# Fitting a nanobody to a DUF2513 protein

A tryptophan on a strand of the target sat at the heart of this site, touched by all three CDRs of a nanobody. The target was a DUF2513 domain-containing protein from Limosilactobacillus.

Target sequence: MKFDPKFVRNLLFLYEEADFAGVNEKELFKFADLHNKSRRELLDTIAIMNKGKLVTNKIHYAGKTPMWIAEGSITDTGKDYLDKIKNPLVWKKTQKILLSATKVTLQSILSTAISVAING

Starting nanobody: QVQLVESGGGLVQPGGSLRLSCAASGFTFSDYAMTWVRQAPGKGPEWIAVIYDDGATRRTDSTKGRFTISRDNAKNTLYLQMTSLKPEDTALYYCAKIDSRTGEFDYRGPGTQVTVSS

Co-folded model of the target and the binder:
């Protein structure tokens, strides 16, 4: 299972542009193809973002297998998250720090970006 | 109006094979993702497999790769190739059009009964 912070940020920009109109599965899979992500990587990423309350897309499962992504939109939490990682200079430094991290999570990305923004 | 008619079920011995068919009409078949769903007595519906409008597929782990979904857009027909059938596969099998916004199933057919028994 791959977790790519850059892809999360790119997805959040997609959701920000869509706003209340939301993003459906077809649009998400096209976006994944554009960013050279497999359908499995996309599904895993959306699941993580939904669990973190950044987006409202639900994944419908058959057993352990993700079968479909219902349409959903960015939450207020997701907008706030994106605001913290949006600045290109903050993001560049954040990515550099995360490269040496042993574990990268939604929360560790956020806390790193906040620290970078405060401390320069 | 969306119409989906399932066929190809029947009584089969364990280890046997069946190919289910779903004849679709009333919508542009090639534009939609399609799914097979089964319902065993006393259980809720279970997704078996999804095939997307571009031909990509997903399938449940519970069937351990024994079932393969396919489509023929020229014939407006969805298929489920079932192999190595087991008694736990006994169920009423439905095809459905997936509502891309909600992920909900839109099944309208009677289903086709698959019974796996010695």
């Amino acid at each position: 299972m791959k977790f790519d912070p850059k892809f999360v940020r790119n997805l959040l920009f997609l959701y920000e542009e869509a706003d209340f109109a939301g993003v459906n599965e077809k649009e998400l899979f096209k976006f994944a193809d554009l960013h050279n992500k497999s359908r499995r990587e996309l599904l895993d990423t959306i699941a993580i973002m939904n669990k973190g309350k950044l987006v409202t897309n639900k994944i419908h499962y058959a057993g352990k297998t993700p079968m479909w992504i219902a349409e959903g939109s960015i939450t207020d939490t997701g907008k706030d998250y994106l605001d913290k990682i949006k600045n290109p200079l903050v993001w560049k430094k954040t990515q550099k720090i995360l490269l040496s991290a042993t574990k990268v999570t939604l929360q560790s990305i956020l806390s790193t970006a906040i620290s970078v923004a405060i401390n320069g | 109006q969306v119409q989906l008619v399932e066929s190809g079920g029947g009584l089969v011995q364990p280890g046997g094979s069946l190919r289910l068919s779903c004849a679709a009409s009333g919508f542009t078949f090639s534009d939609y993702a399609m799914t097979w769903v089964r319902q065993a007595p006393g259980k809720g519906p279970e997704w078996i497999a999804v095939i997307y409008d571009d031909g990509a597929t997903r399938r449940t782990d519970s069937t351990k790769g024994r079932f393969t979904i396919s489509r023929d857009n020229a014939k407006n027909t969805l298929y489920l190739q079932m192999t190595s059938l087991k008694p736990e596969d006994t169920a009423l099998y439905y095809c459905a059009k997936i509502d891309s916004r909600t992920g909900e199933f839109d099944y309208r057919g009677p289903g086709t009964q698959v019974t796996v028994s010695s």

Numbering ran sequentially along each chain, with no antibody scheme. That tryptophan was Trp68, and its neighbours in the site included Met67 and His60 on strands, Glu71 in a loop, and Glu25, Lys26, Phe29 and Arg39 on helices.

However believable they look, all the structures and binding effects here were computed, not measured. Each variant was built on and compared with the best design so far, which we will call the reference.

## 1. T102Y

We begin in CDR3, where the backbone of Thr102 hydrogen-bonded to target His60. T102Y underperformed the starting design in silico. The variant could not be placed reliably on the target; perhaps the ring was too bulky for this part of the loop.

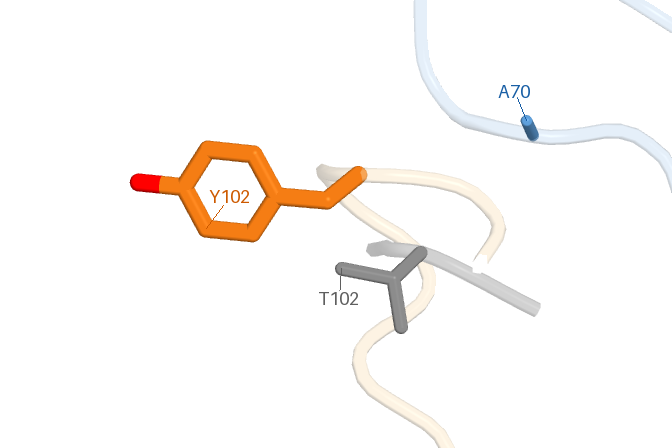
T102Y near target Ala70, with the old side chain gray, the new one orange and target residues blue. Throughout, dashed lines are the polar contacts of just the one model drawn; some don't hold up in repeat predictions, and the text doesn't count them.

## 2. R58S

In CDR2, Arg58 lay against target Leu43 and Met67, close to the like charge of target Arg40. With R58S, the nanobody was predicted to bind more weakly. No dependable binding geometry emerged. In this background, the long side chain's contacts may have been worth more than its charge cost.

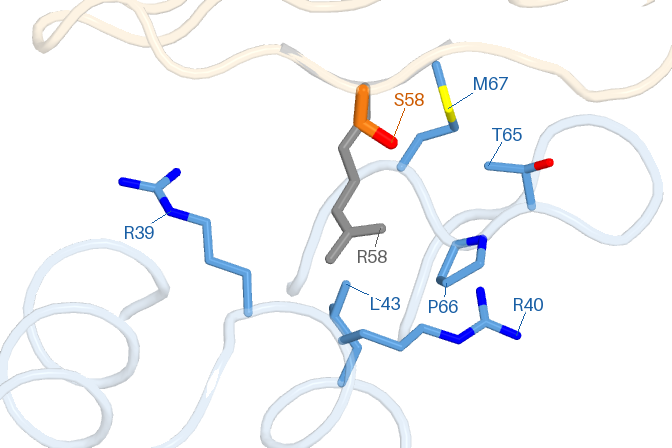
R58S laid onto the earlier design's pose, with target Arg39, Arg40, Leu43 and Met67.

## 3. R101Q

Arg101 in CDR3 rested on target Glu71, and their backbones shared a hydrogen bond. R101Q was a predicted loss, so the starting design remained the reference. The glutamine's contacts were uncertain, but giving up a positive charge beside a glutamate was a plausible cost.

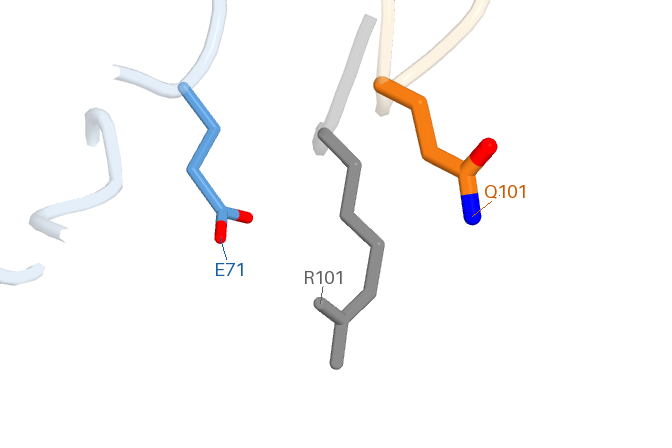
R101Q beside target Glu71.

## 4. Y52R

Tyr52 in CDR2 touched target Glu25, Phe29 and Trp68, and hydrogen-bonded to Glu25 and the Met67 backbone. Y52R was expected to enhance affinity, and this variant became the reference.

Arg52 formed a salt bridge with Glu25 and lay along target Lys26 and Trp68. Pairing the charges while still covering the tryptophan probably helped. Other contacts shifted too: binder Asp54 traded its salt bridge with target Arg39 for contact with Lys26, binder Arg58 left target Leu43 and now sat near Arg39, and binder Ser100 took over the backbone bond to target Glu71.

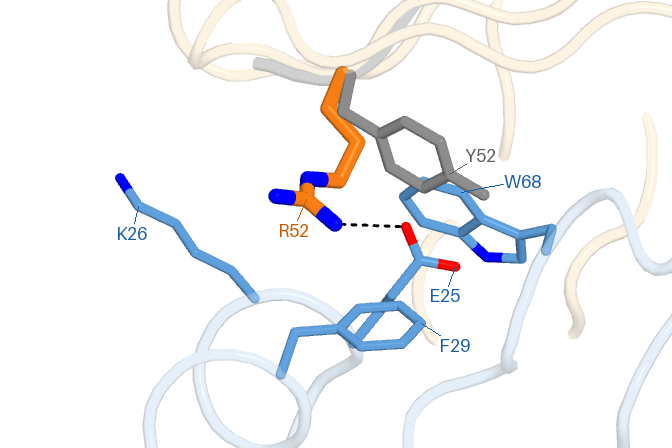
Y52R, with the old binder laid onto the new pose, among target Glu25, Lys26, Phe29 and Trp68.

## 5. G103K

Gly103 in CDR3 only grazed target His60, Trp68 and Ala70. G103K brought a large predicted loss and left the binding geometry unresolved. There may have been no room for a side chain, or the loop may have needed glycine's backbone freedom.

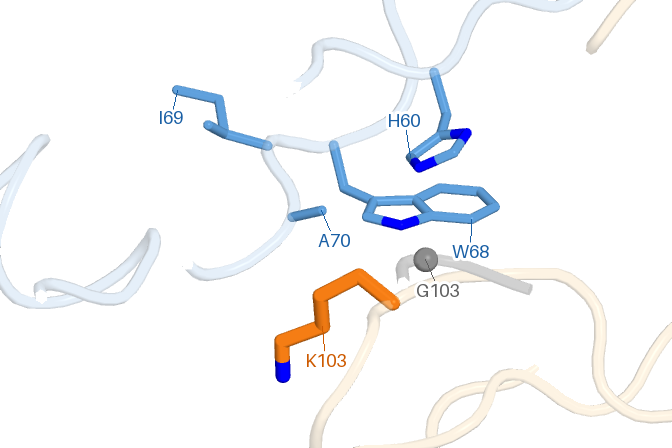
G103K with target His60, Trp68, Ile69 and Ala70.

## 6. V50W/R58F

Two CDR2 residues changed together in V50W/R58F. Both Val50 and Arg58 had touched target Met67, and the arginine also met target Arg39. The pair was expected to reduce affinity sharply, and the new contacts could not be assigned. The rings may have crowded Met67, though neither edit could be blamed alone.

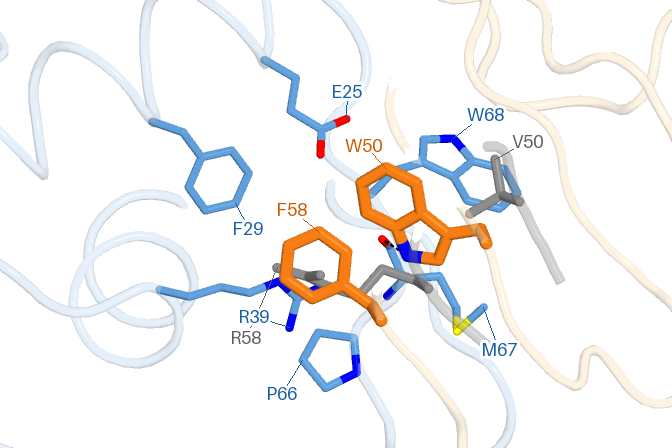
V50W/R58F with target Phe29, Arg39, Met67 and Trp68.

## 7. G103N

G103N put a modest, neutral side chain where the binder's glycine brushed target His60, Trp68 and Ala70. It badly underperformed the reference in silico, with no trustworthy placement. Lysine's charge therefore seemed insufficient to explain the earlier result.

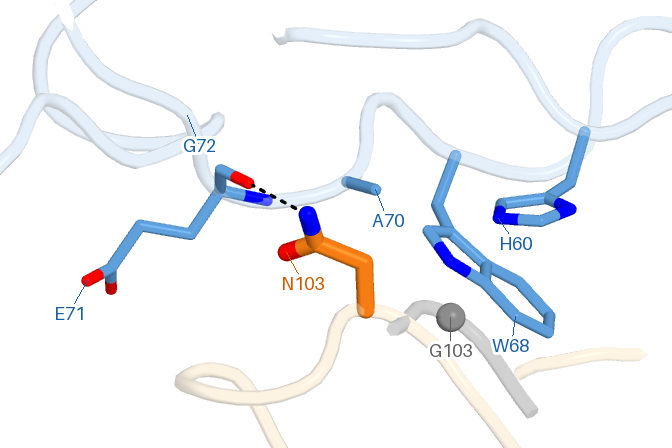
G103N near target His60, Trp68, Ala70 and Glu71.

## 8. S100R

Ser100 in CDR3 held target Glu71 through a hydrogen bond between backbones. S100R was predicted to be harmless but no real help, and it was not carried forward. Arg100 kept the same bond, which probably depended little on the side chain.

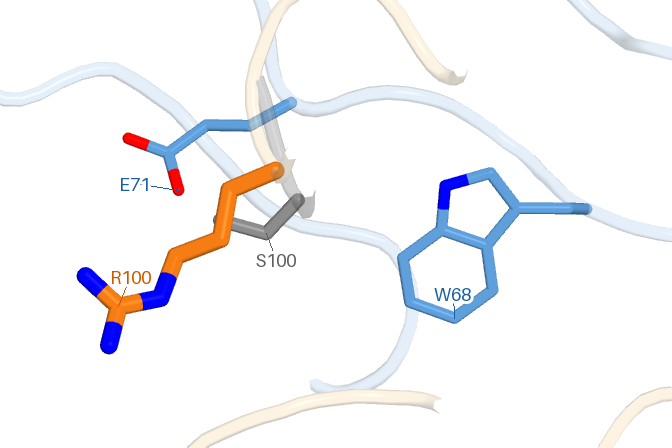
S100R beside target Trp68 and Glu71.

## 9. A33R

Over in CDR1, the methyl group of Ala33 sat against target Trp68. A33R was predicted to be very harmful. Its contacts remained unclear, but a long, charged side chain likely did not fit where alanine had met the ring.

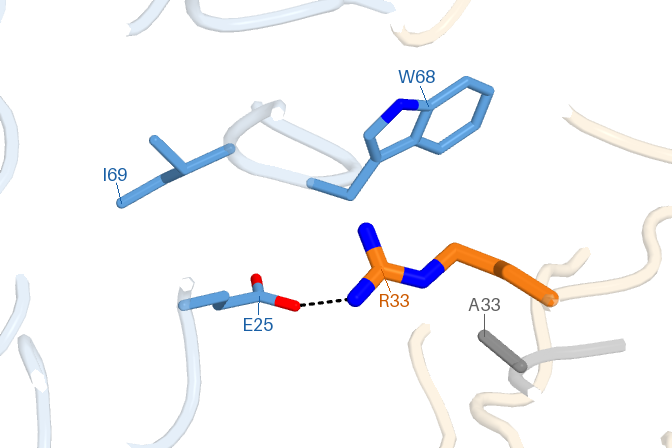
A33R with target Glu25, Trp68 and Ile69.

## 10. R52F

Binder Arg52 paired with target Glu25 and touched Lys26 and Trp68. R52F gave a nanobody predicted to bind more weakly. No reliable arrangement was found, but phenylalanine could not have supplied the salt bridge, and that was the likely cost.

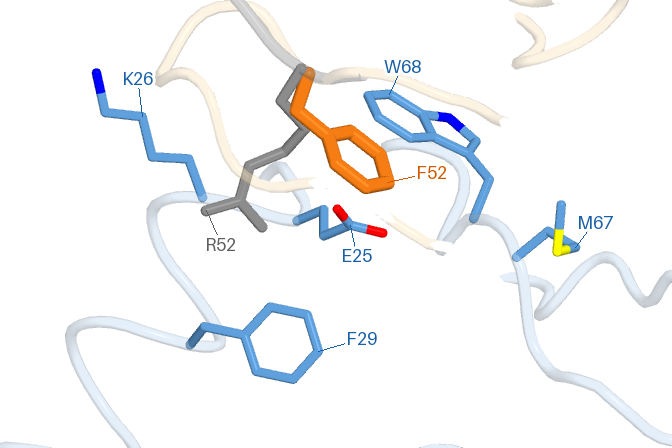
R52F laid onto the earlier design's pose, with target Glu25, Lys26, Phe29 and Trp68.

## 11. R52Y/F105I

R52Y/F105I restored tyrosine in place of the arginine paired with target Glu25, and also changed CDR3's Phe105, which had no consistent contact with the target. The result was a predicted loss, with the geometry uncertain. That agreed with a preference for arginine at position 52, although the effect of F105I could not be separated.

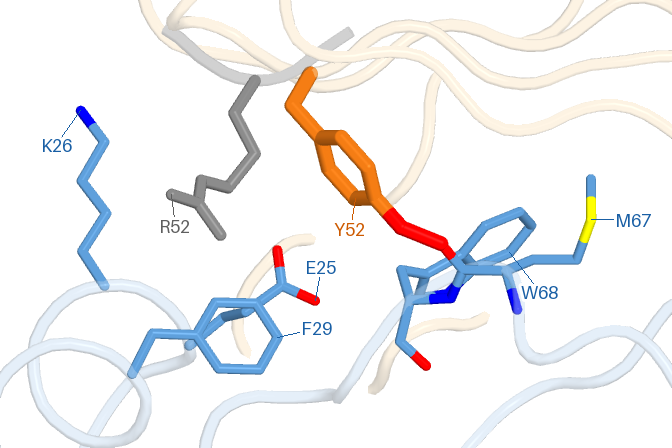
R52Y among target Glu25, Lys26, Phe29, Met67 and Trp68.

## 12. R52L

R52L offered a branched hydrocarbon where binder Arg52 met target Glu25, Lys26 and Trp68. It was expected to reduce affinity. Leucine's contacts could not be established, but hydrophobic bulk apparently made a poor substitute for a charge partner to Glu25.

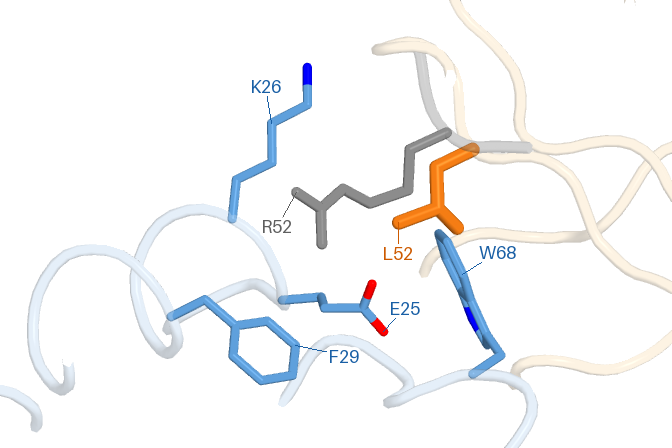
R52L with target Glu25, Lys26, Phe29 and Trp68.

## 13. G103L

G103L placed a hydrophobic side chain where CDR3 skimmed target His60, Trp68 and Ala70. This variant was predicted to bind far more weakly, and it had no convincing fit. Even beside aromatic rings, space or loop shape seemed to matter more than polarity.

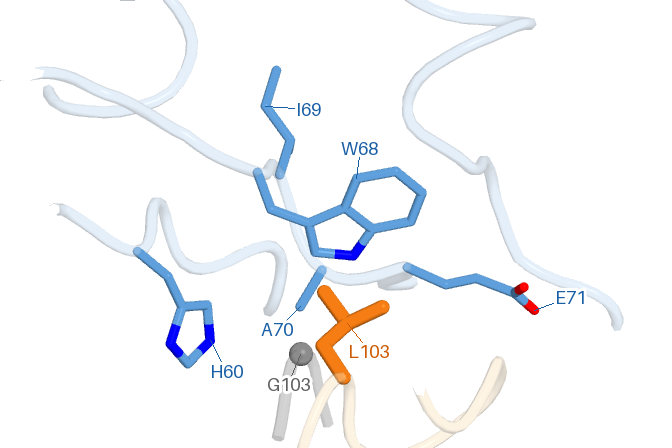
G103L laid onto the earlier design's pose, near target His60, Trp68 and Ala70.

## 14. G103R

With G103R, arginine replaced the same binder glycine and its faint contacts with target His60, Trp68 and Ala70. The predicted loss was large, and the placement doubtful. Lysine, asparagine, leucine and arginine had now fared alike, pointing to a need for glycine's size or flexibility.

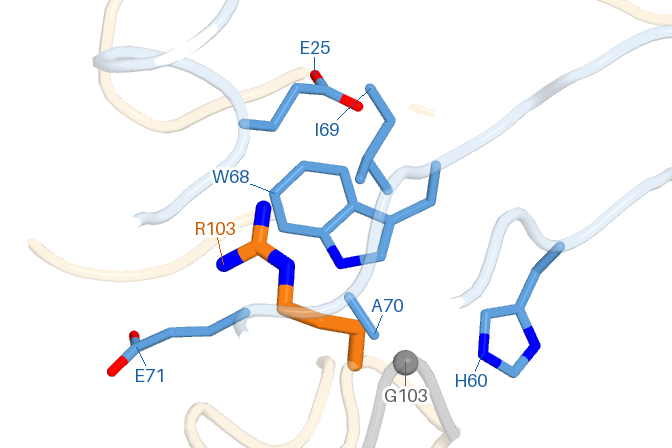
G103R laid onto the earlier design's pose, with target Glu25, His60, Trp68 and Glu71.

## 15. T102L

T102L changed the CDR3 threonine whose backbone bonded to target His60. It underperformed in silico, leaving Y52R as the reference's only edit. Leu102 kept the backbone bond, while binder Val50 gained contact with target Trp68 and binder Asp54 lost touch with target Lys26. These contacts did not clearly explain the result.

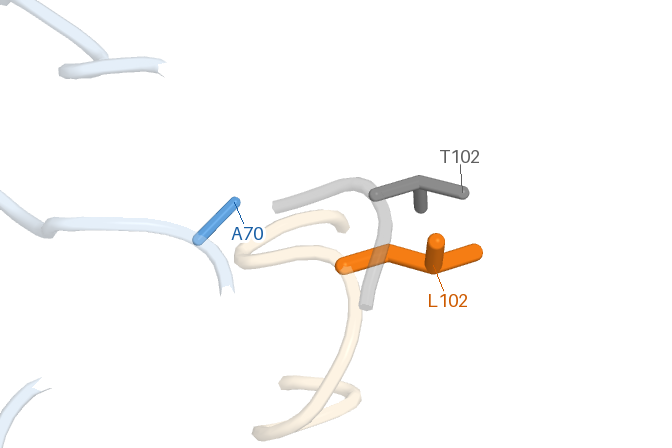
T102L near target Ala70.

## 16. R58S

In the reference, binder Arg58 leaned on target Met67 and Arg39, placing positive charges close together. Here R58S was predicted to bind far more tightly, and Y52R/R58S became the reference.

Ser58 still touched Met67. Binder Arg52 gained a hydrogen bond to the Met67 backbone, though it also came near Arg39. Binder Val50 met target Trp68 as binder Trp47 left it, and binder Ser100 lost its bond to target Glu71.

Relief of repulsion and crowding at Arg39 was the likely benefit. Recall that the same edit was a predicted loss alongside Tyr52, when Arg58 had different neighbours. Its value apparently depended on position 52.

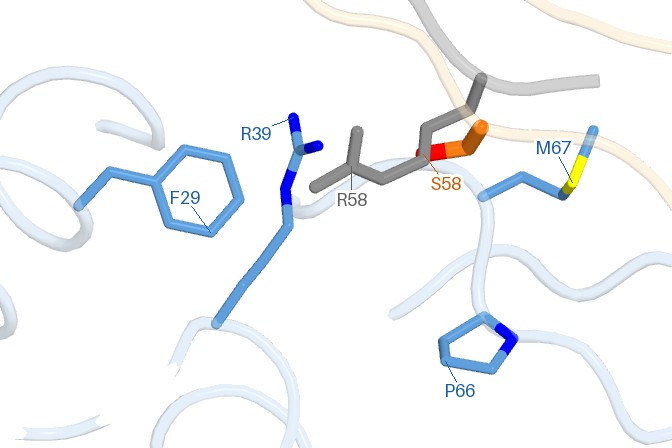
R58S with target Phe29, Arg39, Pro66 and Met67.

## 17. A56Q/R59Q

A56Q/R59Q changed two lightly engaged CDR2 residues: Ala56 just reached target Arg39, and Arg59 grazed target Thr65 and Met67. The pair outperformed the reference in silico and was kept.

Gln56 lay against target Phe29 and hydrogen-bonded to Arg39, while Gln59 stayed peripheral. Binder Ser58 also bonded to Arg39 and binder Arg52 reached Phe29, although binder Asp61 lost its backbone bond to Thr65. Neutral partners for Arg39 may have helped, as may the lower positive charge, but neither edit was tested alone.

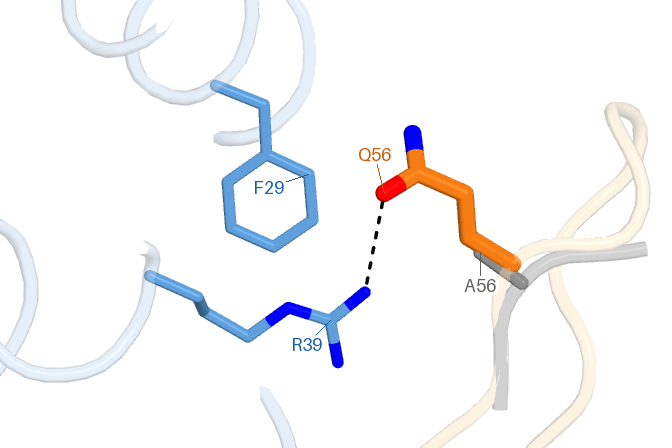
A56Q beside target Phe29 and Arg39.

## What this target wanted

The best design carried Y52R/A56Q/R58S/R59Q. It was predicted to bind far more tightly than the start, with moderate confidence in the modelled interface.

Final nanobody: QVQLVESGGGLVQPGGSLRLSCAASGFTFSDYAMTWVRQAPGKGPEWIAVIRDDGQTSQTDSTKGRFTISRDNAKNTLYLQMTSLKPEDTALYYCAKIDSRTGEFDYRGPGTQVTVSS

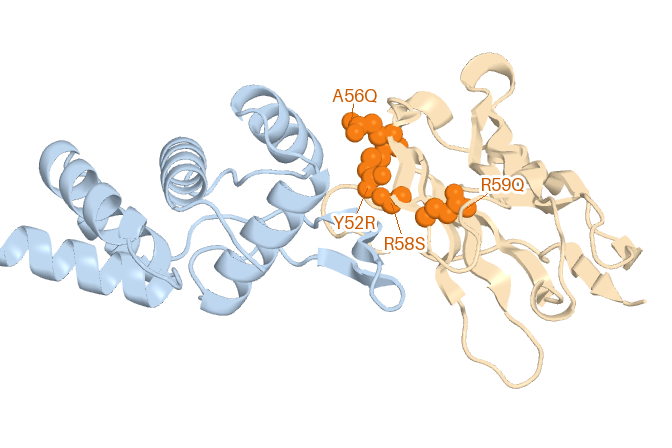
The whole final complex, with the target pale blue, the binder pale orange and side chains that differ from the start as orange spheres.

The predictions favored a hydrophobic cover over target Met67 and Trp68, supplied by binder Ala33, Trp47, Val50 and Ile98. Beside it, they favored complementary charges, with binder Arg52 facing target Glu25 and the unedited Asp53 facing target Lys26. Once Arg52 was present, target Arg39 was best served by neutral hydrogen-bonding partners: a small serine at binder position 58 and, tested only alongside R59Q, glutamine at 56.

CDR3 hydrogen-bonded to target His60, Trp68 and Glu71 through its backbone. There the predictions favored keeping Arg101, Thr102 and especially Gly103, while position 100 tolerated arginine. They argued against larger residues at 102 and 103, arginine at 33, uncharged replacements for Arg52, and large rings at 50 and 58 together. With Arg52 in place, they also favored keeping positive charge at binder position 58 away from target Arg39.